The target was the bacterial alkaline phosphatase synthesis transcriptional regulatory protein PhoP.

Target sequence: MSMNDWKILLVDDEEEFVSTLAERLSLRGIECRVAKDGEAGLAMIDQDQPDVVVLDMFMPGLKGNEVLRRIKERHPRVQVILLTGQGATKDAMEGMRLGAVDYMIKPLSIDELTAKIGEAVKAARK

Starting minibinder: NSEEELEEIVEELAEILSGMSPERKKKFIKRLLEDMKKEIEEGLVDEETIEEYFAIIEAIAVVYLASLKN

In silico complex, binder last:
Amino acid sequence: MSMNDWKILLVDDEEEFVSTLAERLSLRGIECRVAKDGEAGLAMIDQDQPDVVVLDMFMPGLKGNEVLRRIKERHPRVQVILLTGQGATKDAMEGMRLGAVDYMIKPLSIDELTAKIGEAVKAARK
Amino acid sequence: NSEEELEEIVEELAEILSGMSPERKKKFIKRLLEDMKKEIEEGLVDEETIEEYFAIIEAIAVVYLASLKN
Repeated sequence: MSMNDWKILLVDDEEEFVSTLAERLSLRGIECRVAKDGEAGLAMIDQDQPDVVVLDMFMPGLKGNEVLRRIKERHPRVQVILLTGQGATKDAMEGMRLGAVDYMIKPLSIDELTAKIGEAVKAARK
Repeated sequence: NSEEELEEIVEELAEILSGMSPERKKKFIKRLLEDMKKEIEEGLVDEETIEEYFAIIEAIAVVYLASLKN
């Protein structure tokens, strides 16, 4: 029940999607910070390391798998859940090879995401 | 071409799975198959992507058959 001390960062350039996602997670007691692109996300991680990053795979600018690689290189205990799209199973596999703890295909089940975040927090704190 | 693609996918899949428990391997493979099946059934991917997915399915079989050896 202590979900309010989880440190979760959402990295996604789709502002309406990510704000809606943050609201739905907040209703479940999961408070999130939000970064609108990969570079902002990396800066926030460097400043205040989260337990879990929910990372959109397909953003303009710095690509999701490059963001993931930098996260695991600089902050190996941070757990990354990838959000991917249709037709992107091979890209999701590449992210798993790079060290993501899991992936999900949009559109998301909020119950499933909440469960995966909880599992990832436990992995981050071991 | 297509044989080279299969080898790359097999190697990638084996690398991903090497860090997983047997239970997690099963769940991950089931997830990959379910995701690809849903996208194909719902008409959400083009023919080129479907062929890529068949290569992934074949790679899963190759990895599984390799696990049965001795």

All the structures and effects below were computed from models of the binding interface, and none was measured.

## Round 1: positions 32 and 44

With p.Leu32Ala + p.Leu44Phe, predicted binding came out weaker than for the starting design, the first baseline. Leu32, in the binder's second helix, had rested against target Met93 and Tyr103, whereas alanine only grazed target Thr89 and Tyr103. Phenylalanine at loop position 44 kept the leucine's contact with target Gln86. The loss of hydrophobic bulk at 32 looked the likelier cause.

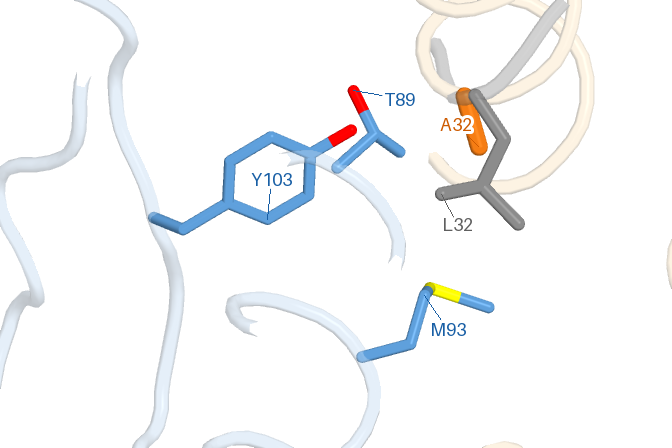
The p.Leu32Ala swap near target Thr89, Met93 and Tyr103, with the old side chain in gray, the new one in orange and target residues in blue. Only one of the repeated predictions is pictured each time, with dashes for its possible hydrogen bonds; the text follows the consensus of the predictions, so the two can differ.

## Round 2: positions 12 and 45

Relative to the baseline, p.Glu12Gln + p.Val45Ala made the modelled interaction weaker. Glu12, in the binder's first helix, had lain against target Met93 and Arg97, near the like charge of target Glu94. Glutamine removed that repulsion and hydrogen-bonded to Glu94 and the target's Lys90 backbone, but lost Arg97. Ala45 gave up a faint touch on target Gly87, and binder Ile9 and Ile56 came off target Lys90, so the losses apparently outweighed the charge relief.

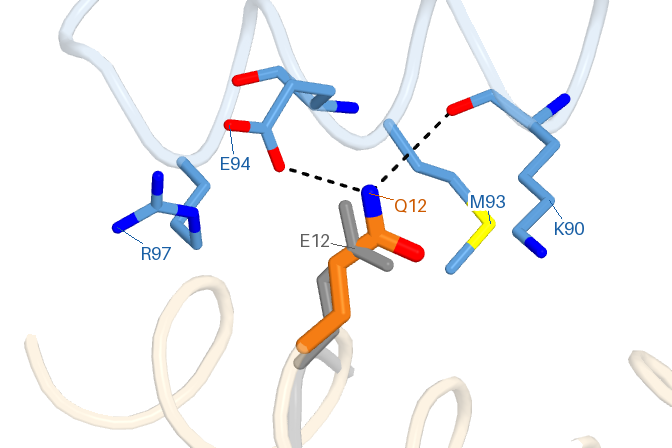
The p.Glu12Gln swap with target Lys90, Met93, Glu94 and Arg97.

## Round 3: positions 35 and 53

The predicted grip of the p.Asp35Ser + p.Tyr53His variant loosened. Binder Asp35 had hydrogen-bonded to target Tyr103, while Tyr53, in the third helix, had bonded to target Thr89 and the backbone of Gly87 and Ala88. Both replacements were polar but shorter, and merely brushed the target. They probably lacked the reach to make those bonds.

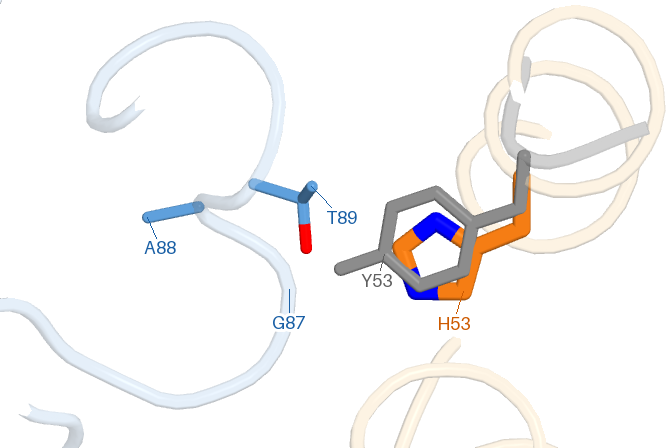
The p.Tyr53His swap beside target Gly87, Ala88 and Thr89.

## Round 4: positions 24, 52 and 56

With p.Arg24Glu + p.Glu52Gln + p.Ile56Met, computed binding fell below the baseline. Glutamate at binder position 24 lost the arginine's hydrogen bond to the target's Val101 backbone. Gln52 still lay against target Lys90, though without a complementary charge. Met56 added target Thr89 to the isoleucine's contacts, but binder Leu13 left target Met93. No single swap could be blamed.

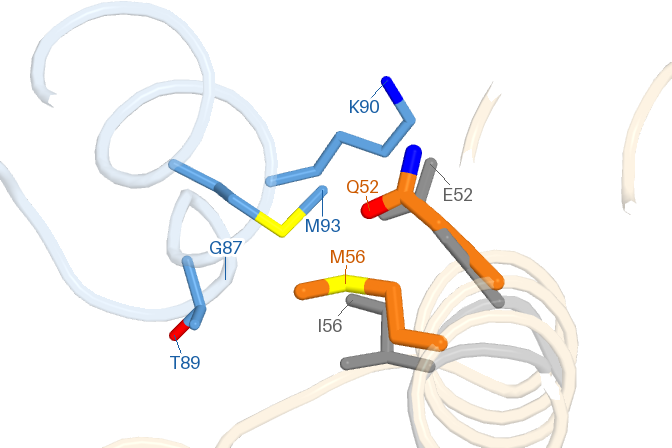
The p.Ile56Met and p.Glu52Gln swaps with target Gly87, Thr89, Lys90 and Met93.

## Round 5: positions 28, 39 and 44

Relative to the baseline, p.Phe28Val + p.Glu39Arg + p.Leu44Arg made the predicted interaction much weaker. Phe28, in the binder's second helix, had spanned target Met96 and Tyr103, and valine reached only Met96. Arg39 traded the glutamate's bond to the target's Gly87 backbone for one to Gln86, Arg44 lost contact, and the binder shifted. Arginine cannot accept hydrogen bonds from backbone NH groups as a carboxylate can, which may have compounded the loss of the ring.

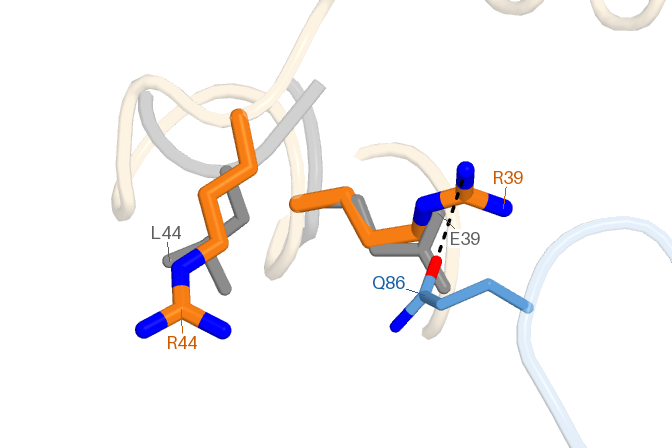
The p.Glu39Arg and p.Leu44Arg swaps near target Gln86, with the old binder laid onto the new pose.

## Round 6: positions 16 and 39

The modelled grip of the p.Ile16Thr + p.Glu39Asn variant loosened sharply. No reliable placement of the binder emerged, so only the old contacts could be read. Ile16, in the first helix, had nestled against target Met93, Met96 and Arg97, a greasy spot that seemed ill suited to a smaller, polar threonine. Asparagine also took away length and charge where binder Glu39 had met the target's Gly87 loop.

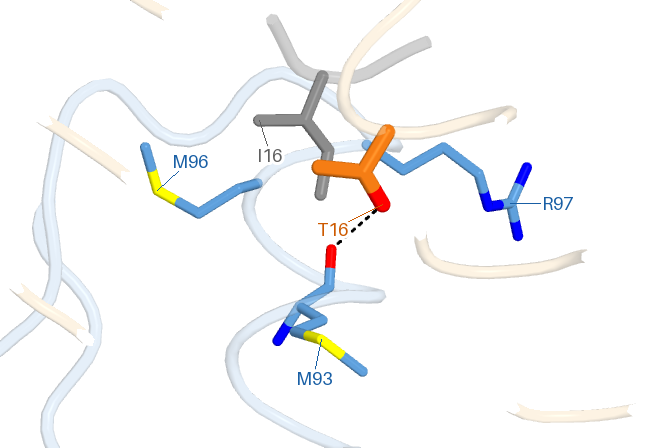
The p.Ile16Thr swap with target Met93, Met96 and Arg97.

## Round 7: positions 16, 31 and 32

With p.Ile16Tyr + p.Arg31Lys + p.Leu32Thr, predicted binding came out far weaker than for the baseline, and the docking was uncertain. Binder Arg31 had combined a salt bridge to target Asp102 with a hydrogen bond to the Tyr103 backbone, a double duty that is harder for lysine. Tyrosine may have crowded position 16, while threonine left position 32 less hydrophobic surface to offer target Met93.

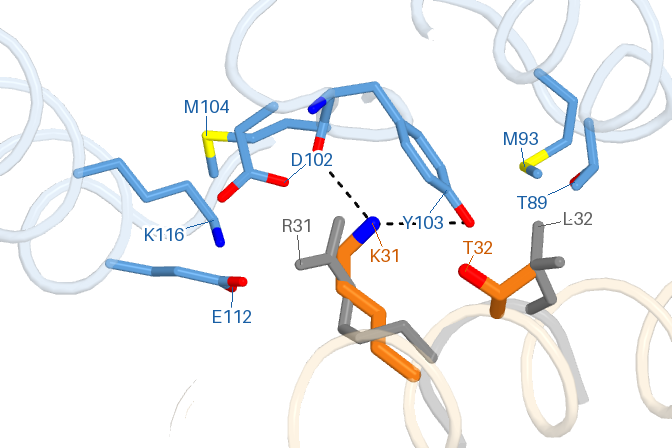
The p.Arg31Lys and p.Leu32Thr swaps near target Met93, Asp102, Tyr103 and Lys116.

## Round 8: positions 12, 31 and 52

Relative to the baseline, p.Glu12Met + p.Arg31Trp + p.Glu52Asp weakened the computed interaction. Binder Met12 lay along target Met93, Glu94 and Arg97. Trp31 leaned on target Lys116 but had neither the arginine's salt bridge nor its backbone bond, and the shorter Asp52 fell away from target Lys90. A new salt bridge from binder Glu5 to that lysine apparently did not make up the difference.

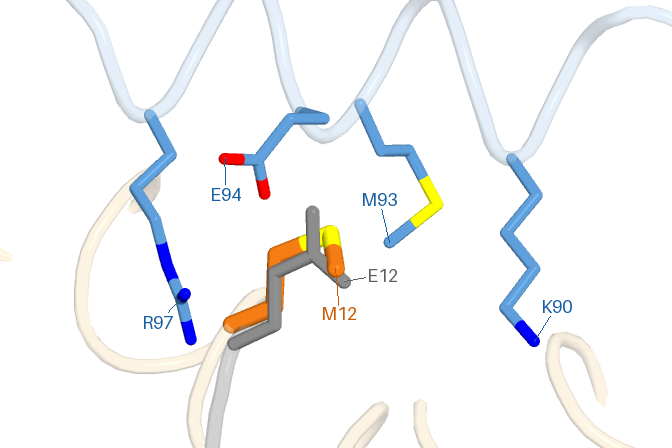
The p.Glu12Met swap with target Lys90, Met93, Glu94 and Arg97.

## Round 9: positions 9, 31 and 32

The predicted grip of the p.Ile9Leu + p.Arg31Ala + p.Leu32His variant loosened greatly, leaving no trustworthy complex. The swap at binder position 9, which had touched target Lys90, was conservative. The others seemed more suspect: alanine could not replace Arg31's bonds to the target's Asp102–Tyr103 strand, and histidine put a polar ring where Leu32 had met target Met93 and Tyr103.

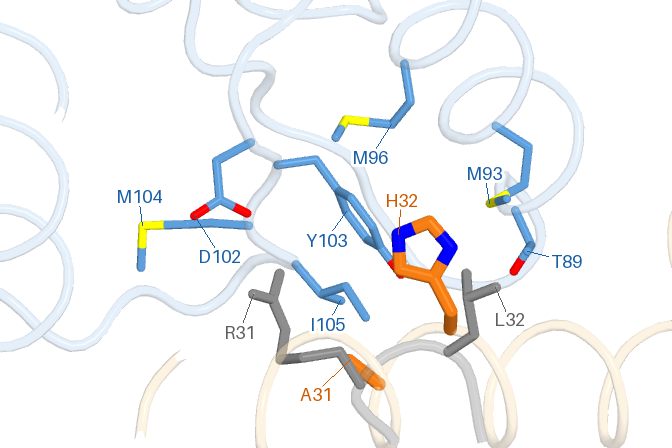
The p.Leu32His and p.Arg31Ala swaps near target Met93, Met96, Asp102 and Tyr103.

## Round 10: positions 12, 24 and 44

With p.Glu12Tyr + p.Arg24Trp + p.Leu44Ser, modelled binding dropped far below the baseline. Of the glutamate's partners, binder Tyr12 kept only target Arg97. Trp24 lost the bond to target Val101 and just skimmed Asp102, while Ser44 replaced packing against target Gln86 with a hydrogen bond. Binder Arg31 also lost its bond to the target's Tyr103 backbone. Several modest losses may have added up.

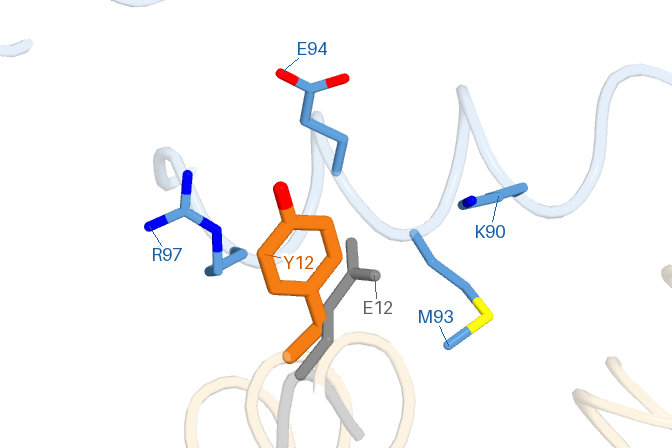
The p.Glu12Tyr swap with target Lys90, Met93, Glu94 and Arg97.

## Round 11: positions 36 and 39

Relative to the baseline, p.Met36Phe + p.Glu39Asp made the predicted interaction stronger. In the binder's second helix, Met36 had touched only target Thr89, and phenylalanine extended to Met93. Asp39 left target Gln86, still bonded to the Gly87 backbone, and added bonds to both the backbone and side chain of Thr89. A ring covering hydrophobic surface and a carboxylate gripping the start of a target helix were both plausible gains, though neither was isolated. This variant became the baseline.

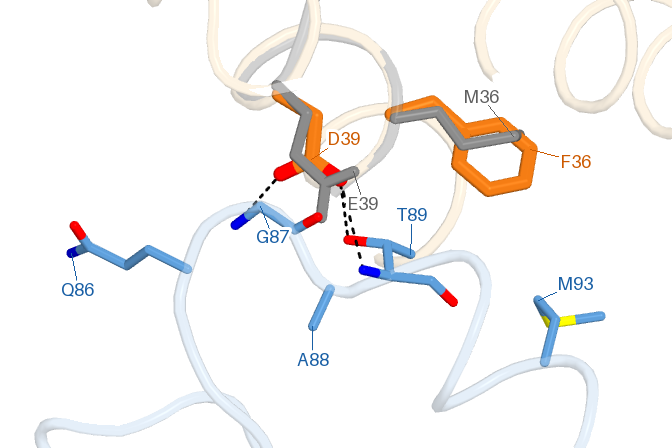
The p.Glu39Asp and p.Met36Phe swaps near target Gly87, Thr89 and Met93, with the old binder laid onto the new pose.

## Round 12: positions 28, 39 and 49

The computed grip of the p.Phe28Glu + p.Asp39Lys + p.Thr49Gln variant was far looser than the new baseline's, and its placement was unreliable. Glutamate put a charge where binder Phe28 had covered target Met96 and Tyr103. Lysine reversed the charge that Asp39 had presented to target Gly87 and Thr89. Either could plausibly have undone the interface, masking any effect at binder position 49, beside target Lys90.

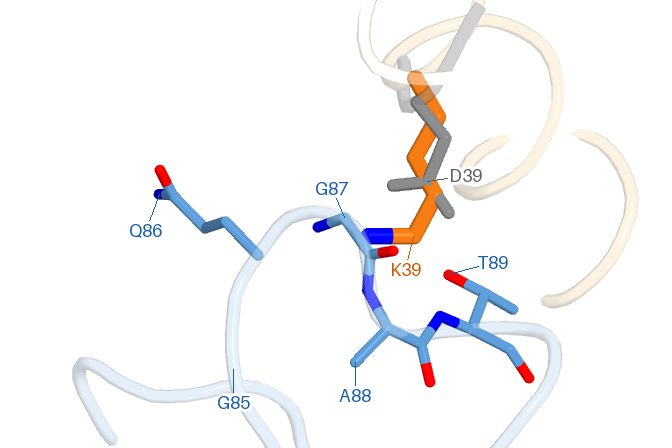
The p.Asp39Lys swap near target Gly87, Ala88 and Thr89, with the variant laid onto the earlier design's pose.

## Round 13: positions 39 and 45

With p.Asp39Leu + p.Val45Tyr, predicted binding came out much weaker than for the baseline, with no dependable docking. Leucine is close to aspartate in shape, but its side chain could make none of the hydrogen bonds to target Gly87 and Thr89. Tyrosine may also have been too bulky for the binder loop, where Val45 had sat against target Gly87.

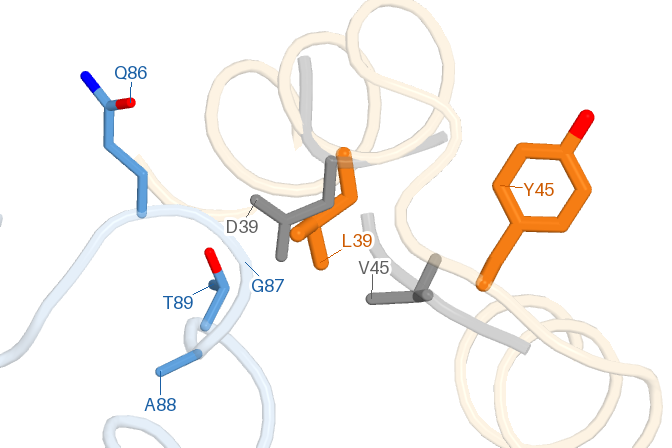
The p.Asp39Leu and p.Val45Tyr swaps by target Gln86 through Thr89, with the variant laid onto the earlier design's pose.

## Round 14: positions 38, 39 and 49

Relative to the baseline, p.Lys38Arg + p.Asp39Glu + p.Thr49Ser left the modelled interaction about the same. Binder Glu39 kept the aspartate's hydrogen bonds and added one to the target's Ala88 backbone. Arg38 and Ser49 gave up contacts with target Gln86 and Lys90, the former already faint. Either acid thus seemed to work at 39, hinting that Phe36 had mattered in round 11. The baseline stayed.

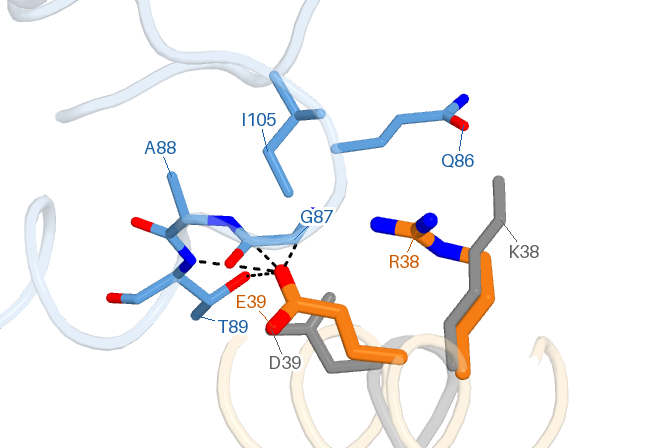
The p.Asp39Glu and p.Lys38Arg swaps near target Gln86, Gly87, Ala88 and Thr89.

## Round 15: positions 13, 24 and 42

The predicted grip of the p.Leu13Ile + p.Arg24Glu + p.Glu42Lys variant neither tightened nor loosened appreciably. Binder positions 13 and 42 only brushed target Met93 and Gln86, before and after. Glu24 again lost the bond to target Val101, this time with no net cost. That suggested the bond was dispensable and that round 4's drop may have come from its other swaps. Nothing was carried forward.

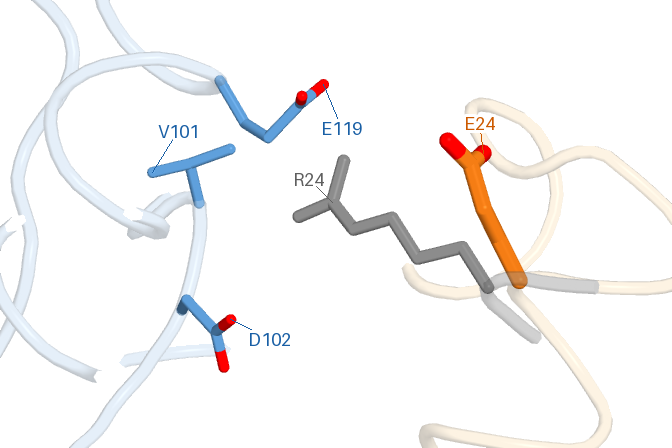
The p.Arg24Glu swap with target Val101, Asp102 and Glu119.

## Round 16: positions 44 and 53

With p.Leu44Phe + p.Tyr53Met, computed binding came out far weaker than for the baseline. Binder Phe44 kept the leucine's contacts with target Gln86 and Gly87. In this baseline Tyr53 lay against target Lys90 and hydrogen-bonded to its backbone, and methionine preserved only the packing. Binder Phe36 also slipped off target Met93, so the tyrosine may have helped position it, although a cost from Phe44 could not be excluded.

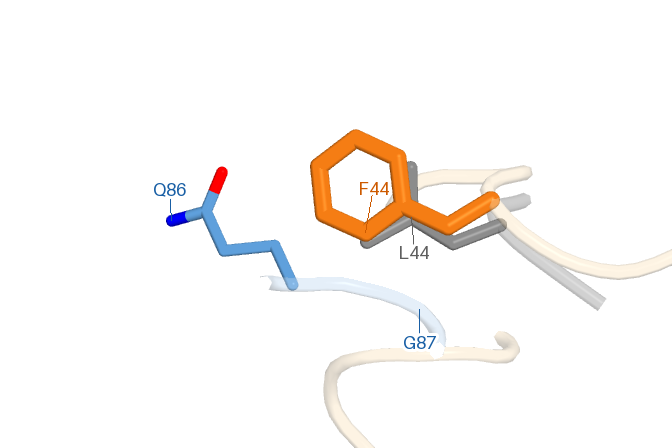
The p.Leu44Phe swap beside target Gln86 and Gly87.

## Round 17: positions 28 and 32

Relative to the baseline, p.Phe28Leu + p.Leu32Lys made the predicted interaction much weaker, and the model found no convincing arrangement. These binder positions, a helical turn apart, had together covered target Met93, Met96 and Tyr103. Leucine offered less surface than the ring, and lysine brought a charge that was probably costly to bury there.

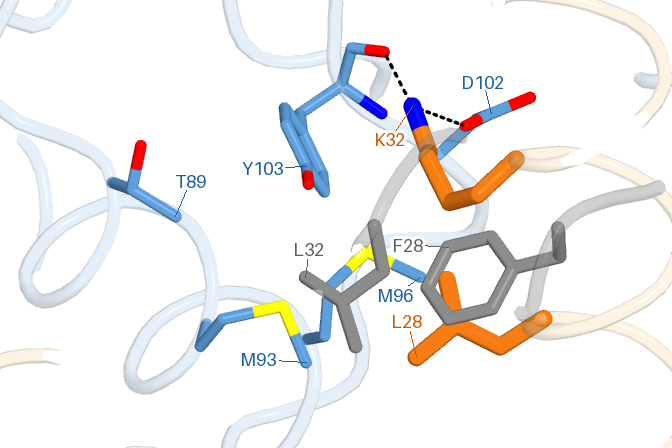
The p.Phe28Leu and p.Leu32Lys swaps near target Met93, Met96 and Tyr103.

## Round 18: positions 28, 38 and 44

The modelled grip of the p.Phe28Asn + p.Lys38Gln + p.Leu44Thr variant loosened drastically, and its position on the target was unresolved. Binder Lys38 had been marginal, so the other swaps were likelier causes. Small, polar asparagine was a poor substitute for the ring against target Met96 and Tyr103, and threonine had less reach than Leu44 toward target Gln86 and Gly87.

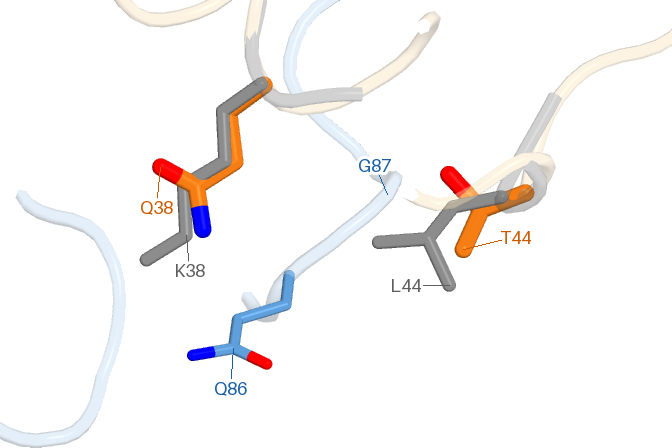
The p.Leu44Thr and p.Lys38Gln swaps near target Gln86 and Gly87, with the variant laid onto the earlier design's pose.

## Round 19: positions 10, 29 and 34

With p.Val10Ile + p.Ile29Leu + p.Glu34Lys, predicted binding came out stronger than for the baseline. None of these binder positions made lasting contact with the target, before or after, so direct contacts did not explain the gain. Elsewhere, binder Leu13 and Ile16 settled against target Met93 and Phe36 reached target Lys90, while binder Leu32 left Met93 and Glu12 lost a salt bridge to target Arg97. The swaps may have subtly adjusted how the binder's helices sat, and all were kept.

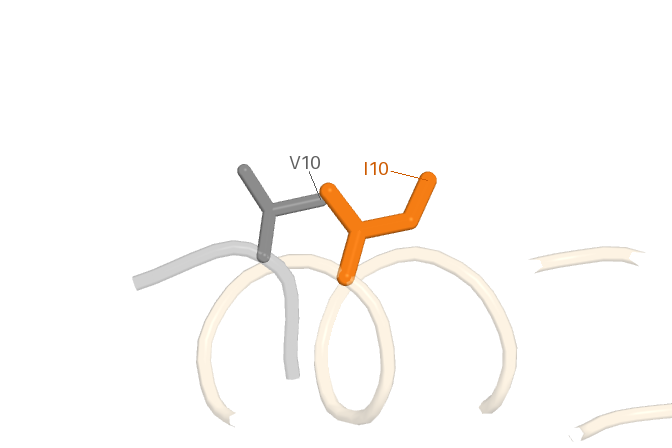
The p.Val10Ile swap, with no target residue close enough to be drawn.

## The resulting design

The best design overall carried p.Val10Ile + p.Ile29Leu + p.Glu34Lys + p.Met36Phe + p.Glu39Asp. It was predicted to bind far more strongly than the start, with a confidently modelled interface.

Final sequence: NSEEELEEIIEELAEILSGMSPERKKKFLKRLLKDFKKDIEEGLVDEETIEEYFAIIEAIAVVYLASLKN

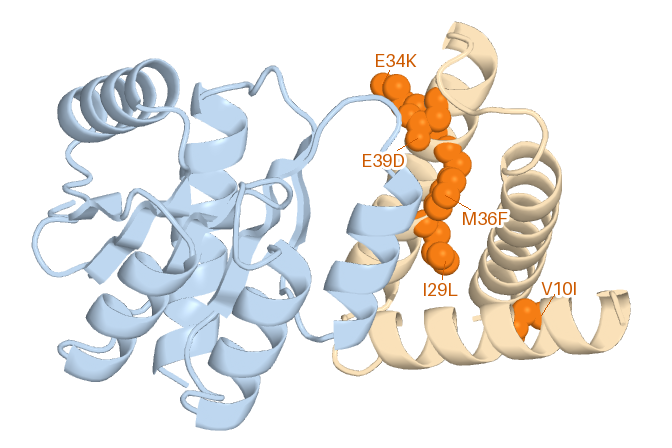
The whole final complex, with the target in pale blue, the binder in pale orange and side chains that differ from the start as orange spheres.

Every round combined swaps, so the preferences at individual positions remained inferences. The predictions favored hydrophobic cover for target Met93, Met96 and Tyr103, supplied by binder Ile16, Phe28, Leu32 and Phe36. That meant medium-sized aliphatic side chains at 16 and 32 and aromatic rings at 28 and 36.

Around that patch, they favored well-placed polar groups: an acid at binder position 39 for target Gly87 and Thr89, Asp35 for target Tyr103, and Arg31 for target Asp102 and the adjoining backbone. Binder Tyr53 and Glu52 suited target Lys90, and Leu44 suited the target's Gln86–Gly87 loop. Binder positions 13, 24, 38, 42 and 49 appeared more forgiving.

The changes to avoid, on these predictions, were smaller or more polar side chains in the hydrophobic patch, a neutral or positive residue at binder position 39, and the loss of binder Arg31 or Tyr53.